A phenylalanine on a helix of the target, an HK97 gp10 family phage protein from Comamonadaceae, offers a broad aromatic surface amid largely polar and charged neighbours. The starting nanobody is modelled against this patch.

Target sequence: MARKLGAEAAQRAEDKANSDMPGFSERALEHIQKEMLAAGRDARVRGEDLVNSAKFAGIRPAEDRAFGPVFQKAIREGLIEPVGFAPRTKGHGTSGGRVYGWGRALA

Starting nanobody: EVQLVESGGGLVQPGRSLTLSCAASGSDIYFYPMGWYRQAPGKQRELVAAIFMAHTKYADSVKGRFTISRDNAKNSIYLQMNSLRPEDTALYYCARSEDIDGTFLYWGQGTQVTVSS

Residues are numbered sequentially along each chain, not by an antibody scheme. The binder's CDR2 loop gathers around that phenylalanine, target Phe56, and reaches target His31 and Glu35. CDR1 touches target Asp49, while CDR3 meets target Asn52, Lys55 and Arg60.

Every structure here, like every gain, loss or tie, is computed rather than measured. Each trial makes substitutions in the working design, the best binder so far, and is compared with it.

## Trial 1: Position 100

The substitution is isoleucine 100 to valine, in CDR3, where the isoleucine rests against target Asn52 and Lys55. The modelled interaction gets stronger, and Val100 enters the working design. Valine keeps the Asn52 contact and here touches target Phe56 instead of Lys55. Shorter but still hydrophobic, it may fit more easily beside the ring.

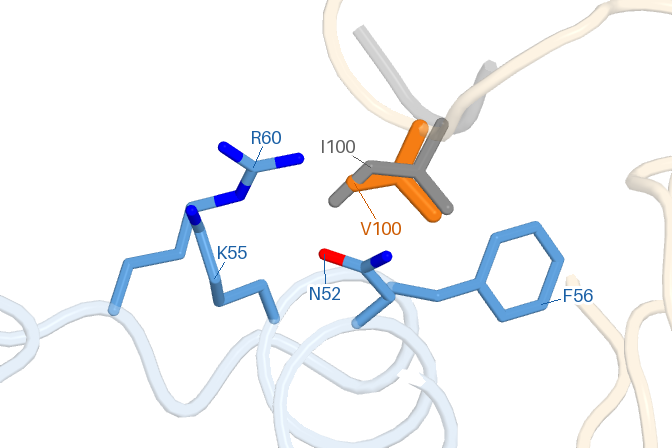
Isoleucine 100 to valine near target Asn52, Lys55 and Phe56, with the old side chain gray, the new one orange and target residues blue. Only one of the repeated predictions is pictured each time, with dashes for its possible hydrogen bonds; a bond that most other predictions lack is treated as absent in the text.

## Trial 2: Positions 55 and 57

In CDR2, histidine 55 to tryptophan accompanies lysine 57 to isoleucine. The histidine hydrogen-bonds to target His31 and Glu35 and touches Lys34, Phe56 and Ala57; the lysine lies against target Phe56 and hydrogen-bonds to its backbone. The variant ranks lower and is dropped. Both new residues meet Phe56, but those hydrogen bonds and the His31 contact vanish, and extra hydrophobic surface apparently fails to compensate.

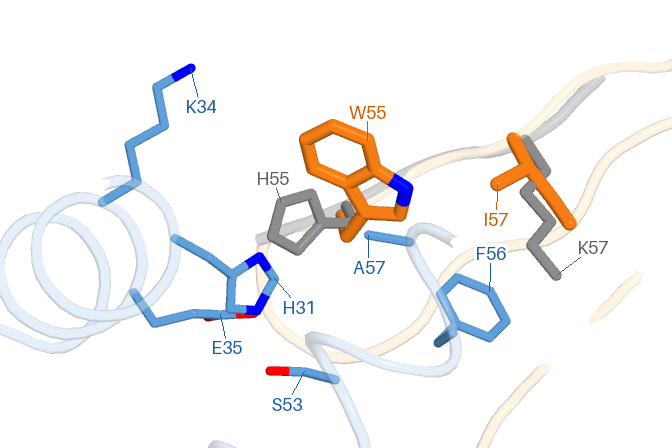
Histidine 55 to tryptophan and lysine 57 to isoleucine, with target His31, Glu35 and Phe56.

## Trial 3: Positions 52 and 55

This trial pairs phenylalanine 52 to leucine with histidine 55 to tyrosine, both in CDR2. The phenylalanine touches target Asn52, Ser53 and Phe56, and the histidine bonds to target His31 and Glu35. The pair is expected to help, and both are kept. Leucine covers the same residues with less bulk, while tyrosine lies against target His31, Phe56 and Ala57 without the hydrogen bonds. Fit may matter more than those bonds, though neither substitution can be credited alone.

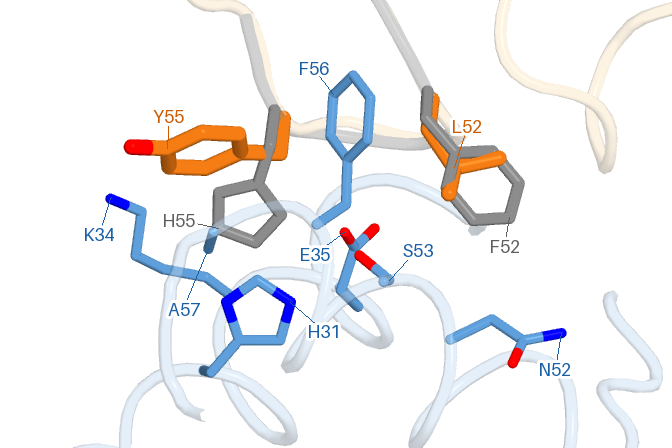
Phenylalanine 52 to leucine and histidine 55 to tyrosine, with target His31, Asn52, Ser53 and Phe56.

## Trial 4: Positions 52 and 100

Leucine 52 to isoleucine comes with valine 100 to glutamine. The leucine contacts target Asn52, Ser53 and Phe56. The valine now touches target Asn52, Lys55 and Phe56, and its backbone hydrogen-bonds to Arg60. The modelled interaction gets much weaker, so neither is kept. Isoleucine loses Asn52, and glutamine retains only Lys55. Isoleucine's branching near the backbone and glutamine's polarity could each spoil the packing.

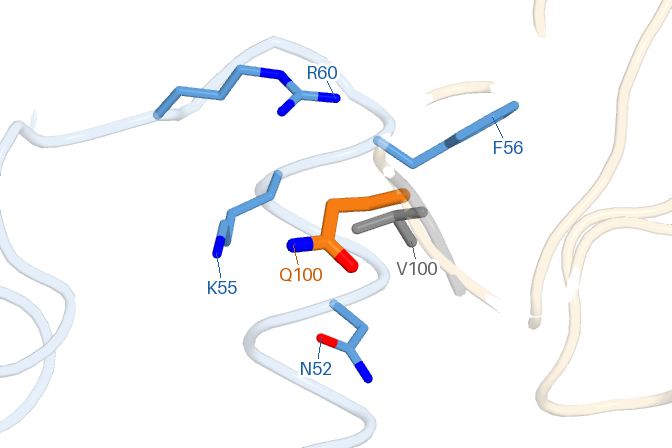
Valine 100 to glutamine, with target Asn52, Lys55, Phe56 and Arg60.

## Trial 5: Positions 100 and 101

Valine 100 to glutamine is now combined with aspartate 101 to tyrosine. The valine sits against target Asn52, Lys55 and Phe56, and the aspartate forms salt bridges with target Lys55 and Arg60. This design ranks lower and is set aside. Glutamine touches only Asn52; tyrosine lies along Lys55 and hydrogen-bonds to it. Lost charge pairing and reduced packing are both plausible causes.

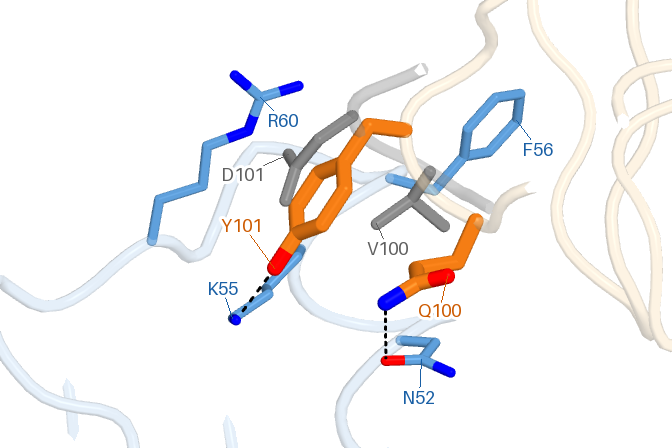
Valine 100 to glutamine and aspartate 101 to tyrosine, with target Asn52, Lys55 and Arg60.

## Trial 6: Position 28

Aspartate 28 to alanine alters a CDR1 residue with no lasting target contact. The ranking is essentially unchanged, and the aspartate stays. Alanine also remains clear of the target, suggesting that this charge matters little to the interface.

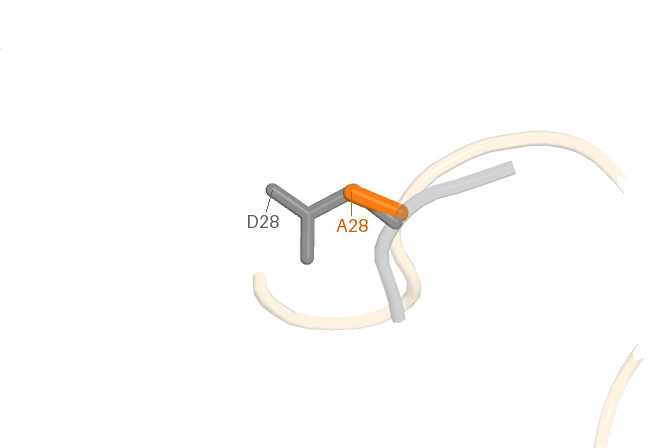
Aspartate 28 to alanine, with no target residue near enough to draw.

## Trial 7: Position 100

Valine 100 to aspartate puts a charge on the side chain that meets target Asn52, Lys55 and Phe56. It is expected to hurt, and valine is retained. The aspartate gains a salt bridge to Lys55 but gives up the packing and approaches the negative target Asp64, while binder Asp101 loses its bridge to target Arg60. A new salt bridge can apparently cost more than it returns.

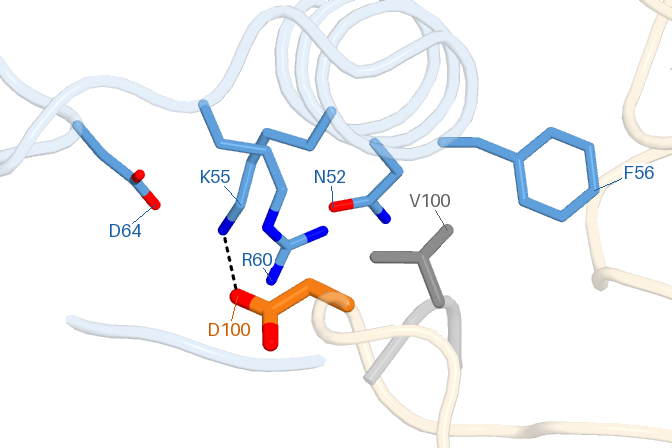
Valine 100 to aspartate, with target Lys55, Arg60 and Asp64.

## Trial 8: Positions 55 and 57

The substitutions are tyrosine 55 to methionine and lysine 57 to tryptophan. The tyrosine touches target His31, Phe56 and Ala57, and the lysine bonds to the Phe56 backbone. The variant ranks about level, leaving the working design as it is. Methionine keeps the tyrosine's contacts and adds target Lys34; tryptophan meets Phe56 without the hydrogen bond. Added packing may offset the lost bond.

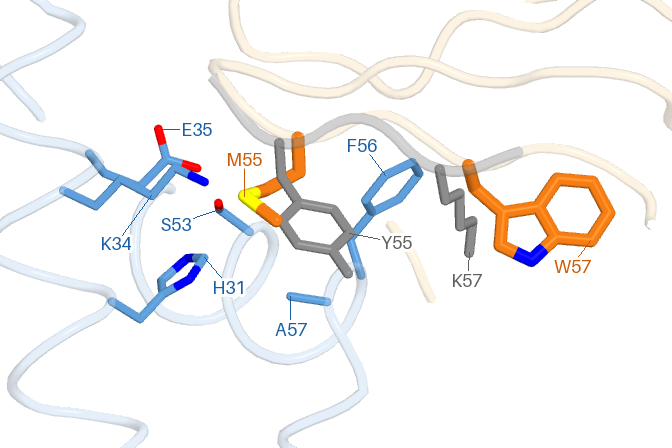
Tyrosine 55 to methionine and lysine 57 to tryptophan, with target His31, Lys34 and Phe56.

## Trial 9: Positions 51 and 52

In CDR2, isoleucine 51 to glutamine joins leucine 52 to phenylalanine. The isoleucine only grazes target Phe56, while the leucine contacts target Asn52, Ser53 and Phe56. The modelled interaction weakens, and both are discarded. Contacts at these positions persist, and binder Met53 gains target Ser53, but binder Phe31 leaves target Asp49 and binder Asp101 loses its bridge to target Lys55. The cost may come from a small shift in how the loops sit.

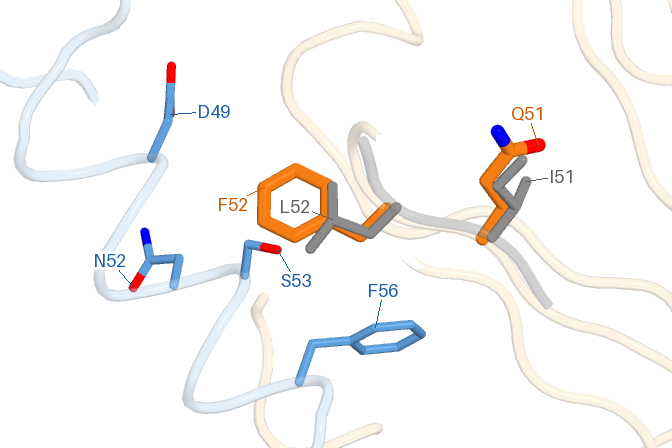
Isoleucine 51 to glutamine and leucine 52 to phenylalanine, with target Asp49, Asn52, Ser53 and Phe56.

## Trial 10: Positions 52 and 101

Leucine 52 to tyrosine and aspartate 101 to glycine replace, respectively, a contact with target Asn52, Ser53 and Phe56 and the partner of target Lys55 and Arg60. The result ranks far lower and is not kept. No reliable bound arrangement emerges, so new contacts are unknown. Tyrosine might crowd the helix, while glycine removes the charge and may loosen CDR3.

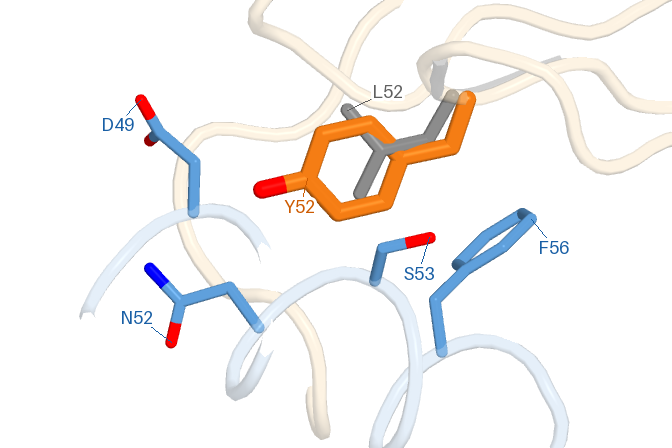
Leucine 52 to tyrosine, with target Asn52, Ser53 and Phe56.

## Trial 11: Positions 31 and 52

Phenylalanine 31 to tyrosine, in CDR1, is tried with leucine 52 to valine. The phenylalanine rests on target Asp49, the leucine on target Asn52, Ser53 and Phe56. The pair is expected to hurt greatly and is dropped. Tyrosine keeps Asp49, but valine misses Asn52. In CDR3, binder Phe104 replaces Val100 against target Phe56, and binder Asp101 trades its salt bridges for a backbone hydrogen bond to target Arg60. As in trial 4, branching near the backbone may suit position 52 poorly, though neither trial isolates it.

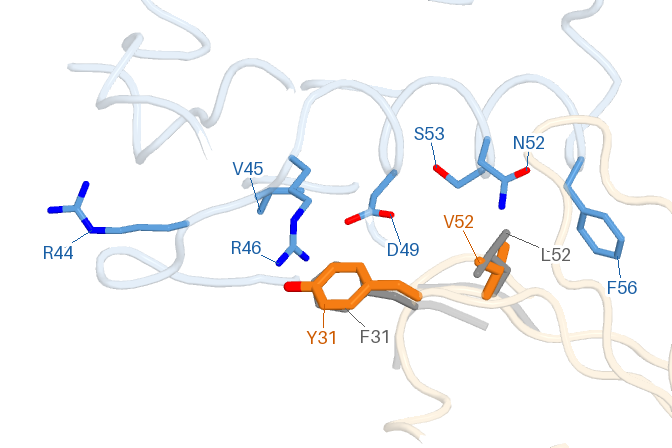
Phenylalanine 31 to tyrosine and leucine 52 to valine, with target Asp49, Asn52 and Phe56.

## Trial 12: Positions 51 and 101

Isoleucine 51 to leucine is paired with aspartate 101 to glutamate. The isoleucine brushes target Phe56, and the aspartate bridges to target Lys55 and Arg60. The modelled interaction holds about steady, and neither is adopted. Leucine makes the same light contact, and glutamate pairs with Arg60 alone, which suggests that the Lys55 bridge is dispensable.

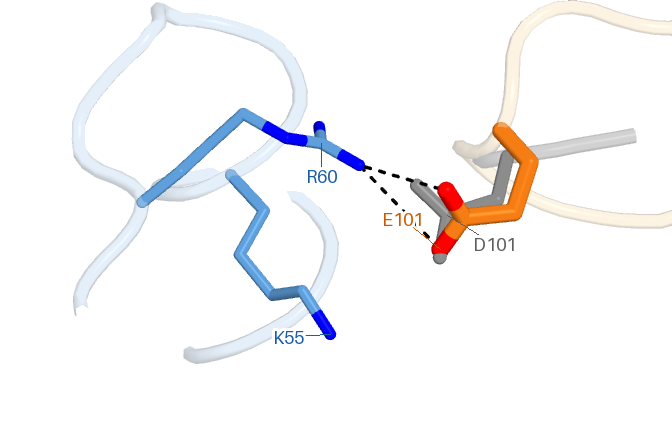
Aspartate 101 to glutamate, with target Lys55 and Arg60.

## Trial 13: Positions 33 and 53

This trial makes proline 33 to tryptophan in CDR1 and methionine 53 to histidine in CDR2. The proline lies against target Phe56, the methionine against target Glu35 and Asp49. The variant ranks much lower and is discarded. It cannot be placed on the target with confidence. Tryptophan may be too large for the proline's space, and histidine may be a poor stand-in for a flexible, nonpolar chain.

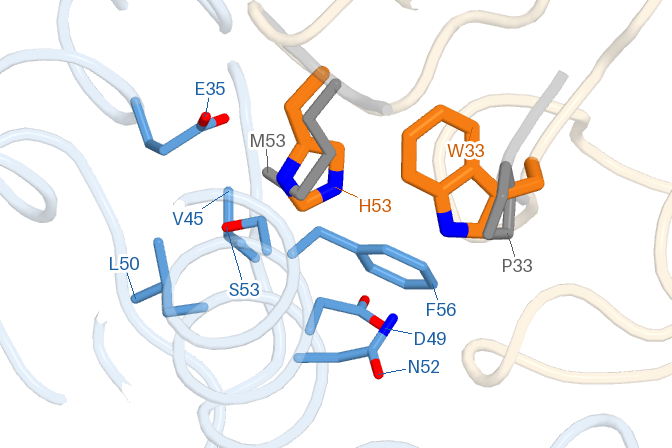
Proline 33 to tryptophan and methionine 53 to histidine, with target Glu35, Asp49 and Phe56.

## Trial 14: Positions 32 and 102

Tyrosine 32 to lysine in CDR1 and glycine 102 to leucine in CDR3 change residues that lack persistent target contacts. The design ranks higher, and both are carried forward. Lysine stays off the target, leucine just brushes target Phe56, and binder Asp101 loses its bridge to target Lys55. These contacts do not explain the gain, which could come from either substitution or both.

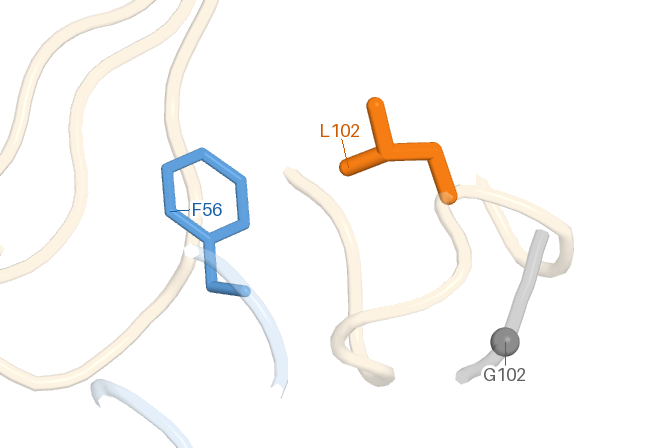
Glycine 102 to leucine near target Phe56, with the old binder overlaid on the new pose.

## Trial 15: Positions 54 and 104

Alanine 54 to serine in CDR2 accompanies phenylalanine 104 to arginine in CDR3. The alanine's backbone hydrogen-bonds to target Glu35; the phenylalanine has no regular target partner. The predicted effect is neutral, so the working design stands. Serine keeps the backbone bond and adds one from its side chain, while arginine makes no stable contact. The extra bond to Glu35 may merely replace one with water.

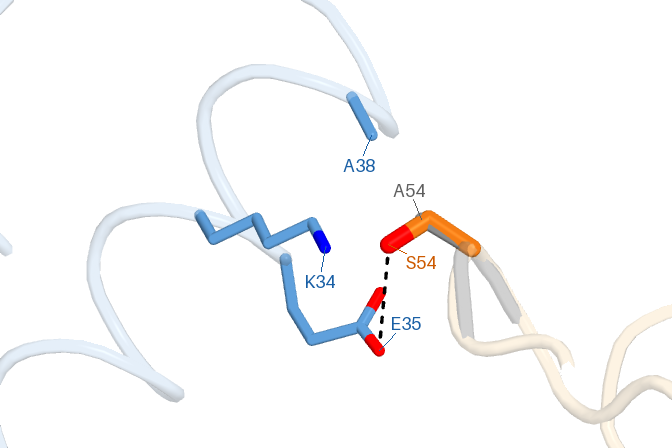
Alanine 54 to serine, with target Lys34, Glu35 and Ala38.

## Trial 16: Positions 33 and 51

Proline 33 to valine comes with isoleucine 51 to proline. The original proline sits against target Phe56, which the isoleucine scarcely reaches. The modelled interaction becomes far weaker, and neither is kept. No dependable complex is predicted. Proline at 51 removes a backbone hydrogen-bond donor and may distort the start of CDR2, though losing binder Pro33 could also matter.

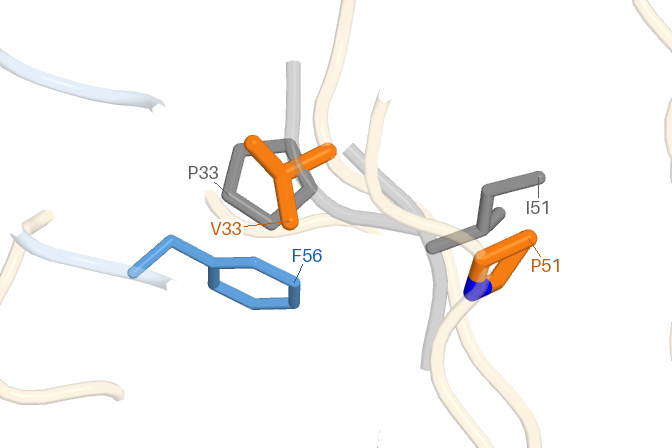
Proline 33 to valine and isoleucine 51 to proline near target Phe56, with the variant overlaid on the earlier design's pose.

## Trial 17: Position 51

Isoleucine 51 to leucine is now tried alone, at its glancing contact with target Phe56. The ranking hardly moves, and isoleucine stays. Leucine touches Phe56 just as lightly, although binder Ala50 loses contact with it. As in trial 12, a similar hydrophobic residue seems to serve equally well.

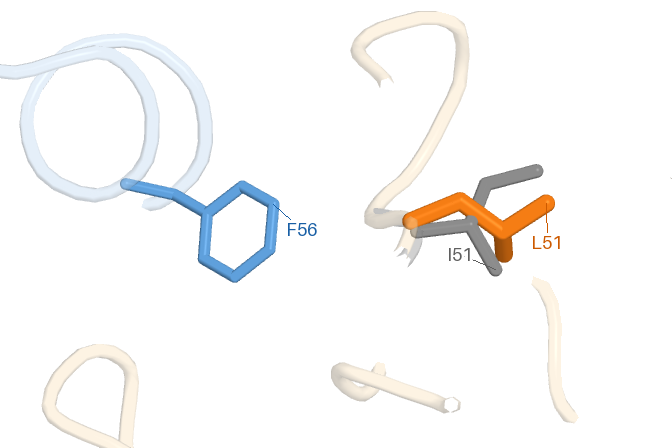
Isoleucine 51 to leucine, with target Phe56.

## Trial 18: Positions 55 and 100

Tyrosine 55 to phenylalanine is combined with valine 100 to lysine. The tyrosine contacts target His31, Phe56 and Ala57, and the valine target Asn52, Lys55 and Phe56. Together they are expected to hurt and are not adopted. Phenylalanine preserves the tyrosine's contacts, whereas lysine finds no lasting partner. Lysine is therefore the likelier cause, perhaps because target Lys55 and Arg60 repel it.

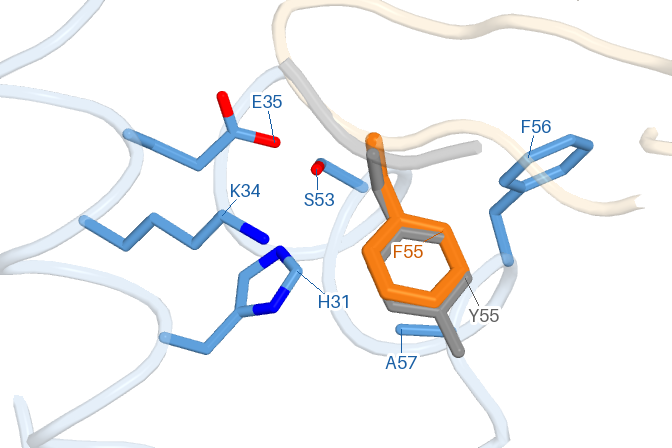
Tyrosine 55 to phenylalanine, with target His31, Phe56 and Ala57.

## What the predictions favor

The best design is the one from trial 14, which ranks far above the start and has a confidently predicted interface. It carries tyrosine 32 to lysine, phenylalanine 52 to leucine, histidine 55 to tyrosine, isoleucine 100 to valine and glycine 102 to leucine.

Final nanobody: EVQLVESGGGLVQPGRSLTLSCAASGSDIYFKPMGWYRQAPGKQRELVAAILMAYTKYADSVKGRFTISRDNAKNSIYLQMNSLRPEDTALYYCARSEDVDLTFLYWGQGTQVTVSS

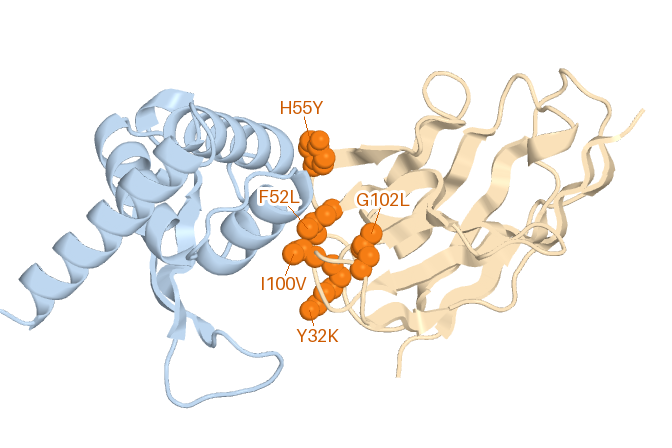
The whole final complex, with the target pale blue, the binder pale orange and side chains that differ from the start as orange spheres.

The predictions favor surrounding target Phe56 with closely fitting nonpolar surface, supplied by binder Pro33, Ala50, Leu52, Tyr55, Val100 and the chain of Lys57, which also bonds to that residue's backbone. The clearest preference is for a small hydrophobic side chain at binder position 100. Paired substitutions point to leucine at 52 and to a residue at 55 that spans target His31, Phe56 and Ala57, as tyrosine and methionine do.

Around this core, the favored design rests binder Phe31 and Met53 on target Asp49, bonds the backbone of binder position 54 to target Glu35, and offers target Arg60 an acidic side chain at 101. Binder Lys32 and Leu102 are favored together, for reasons that remain unclear.

In the binder, the predictions argue against polar or charged residues at 100. With less certainty, because these substitutions come in pairs, they also discourage isoleucine, valine or tyrosine at 52, glutamine or proline at 51, histidine at 53, replacing Pro33, and removing the negative charge at 101.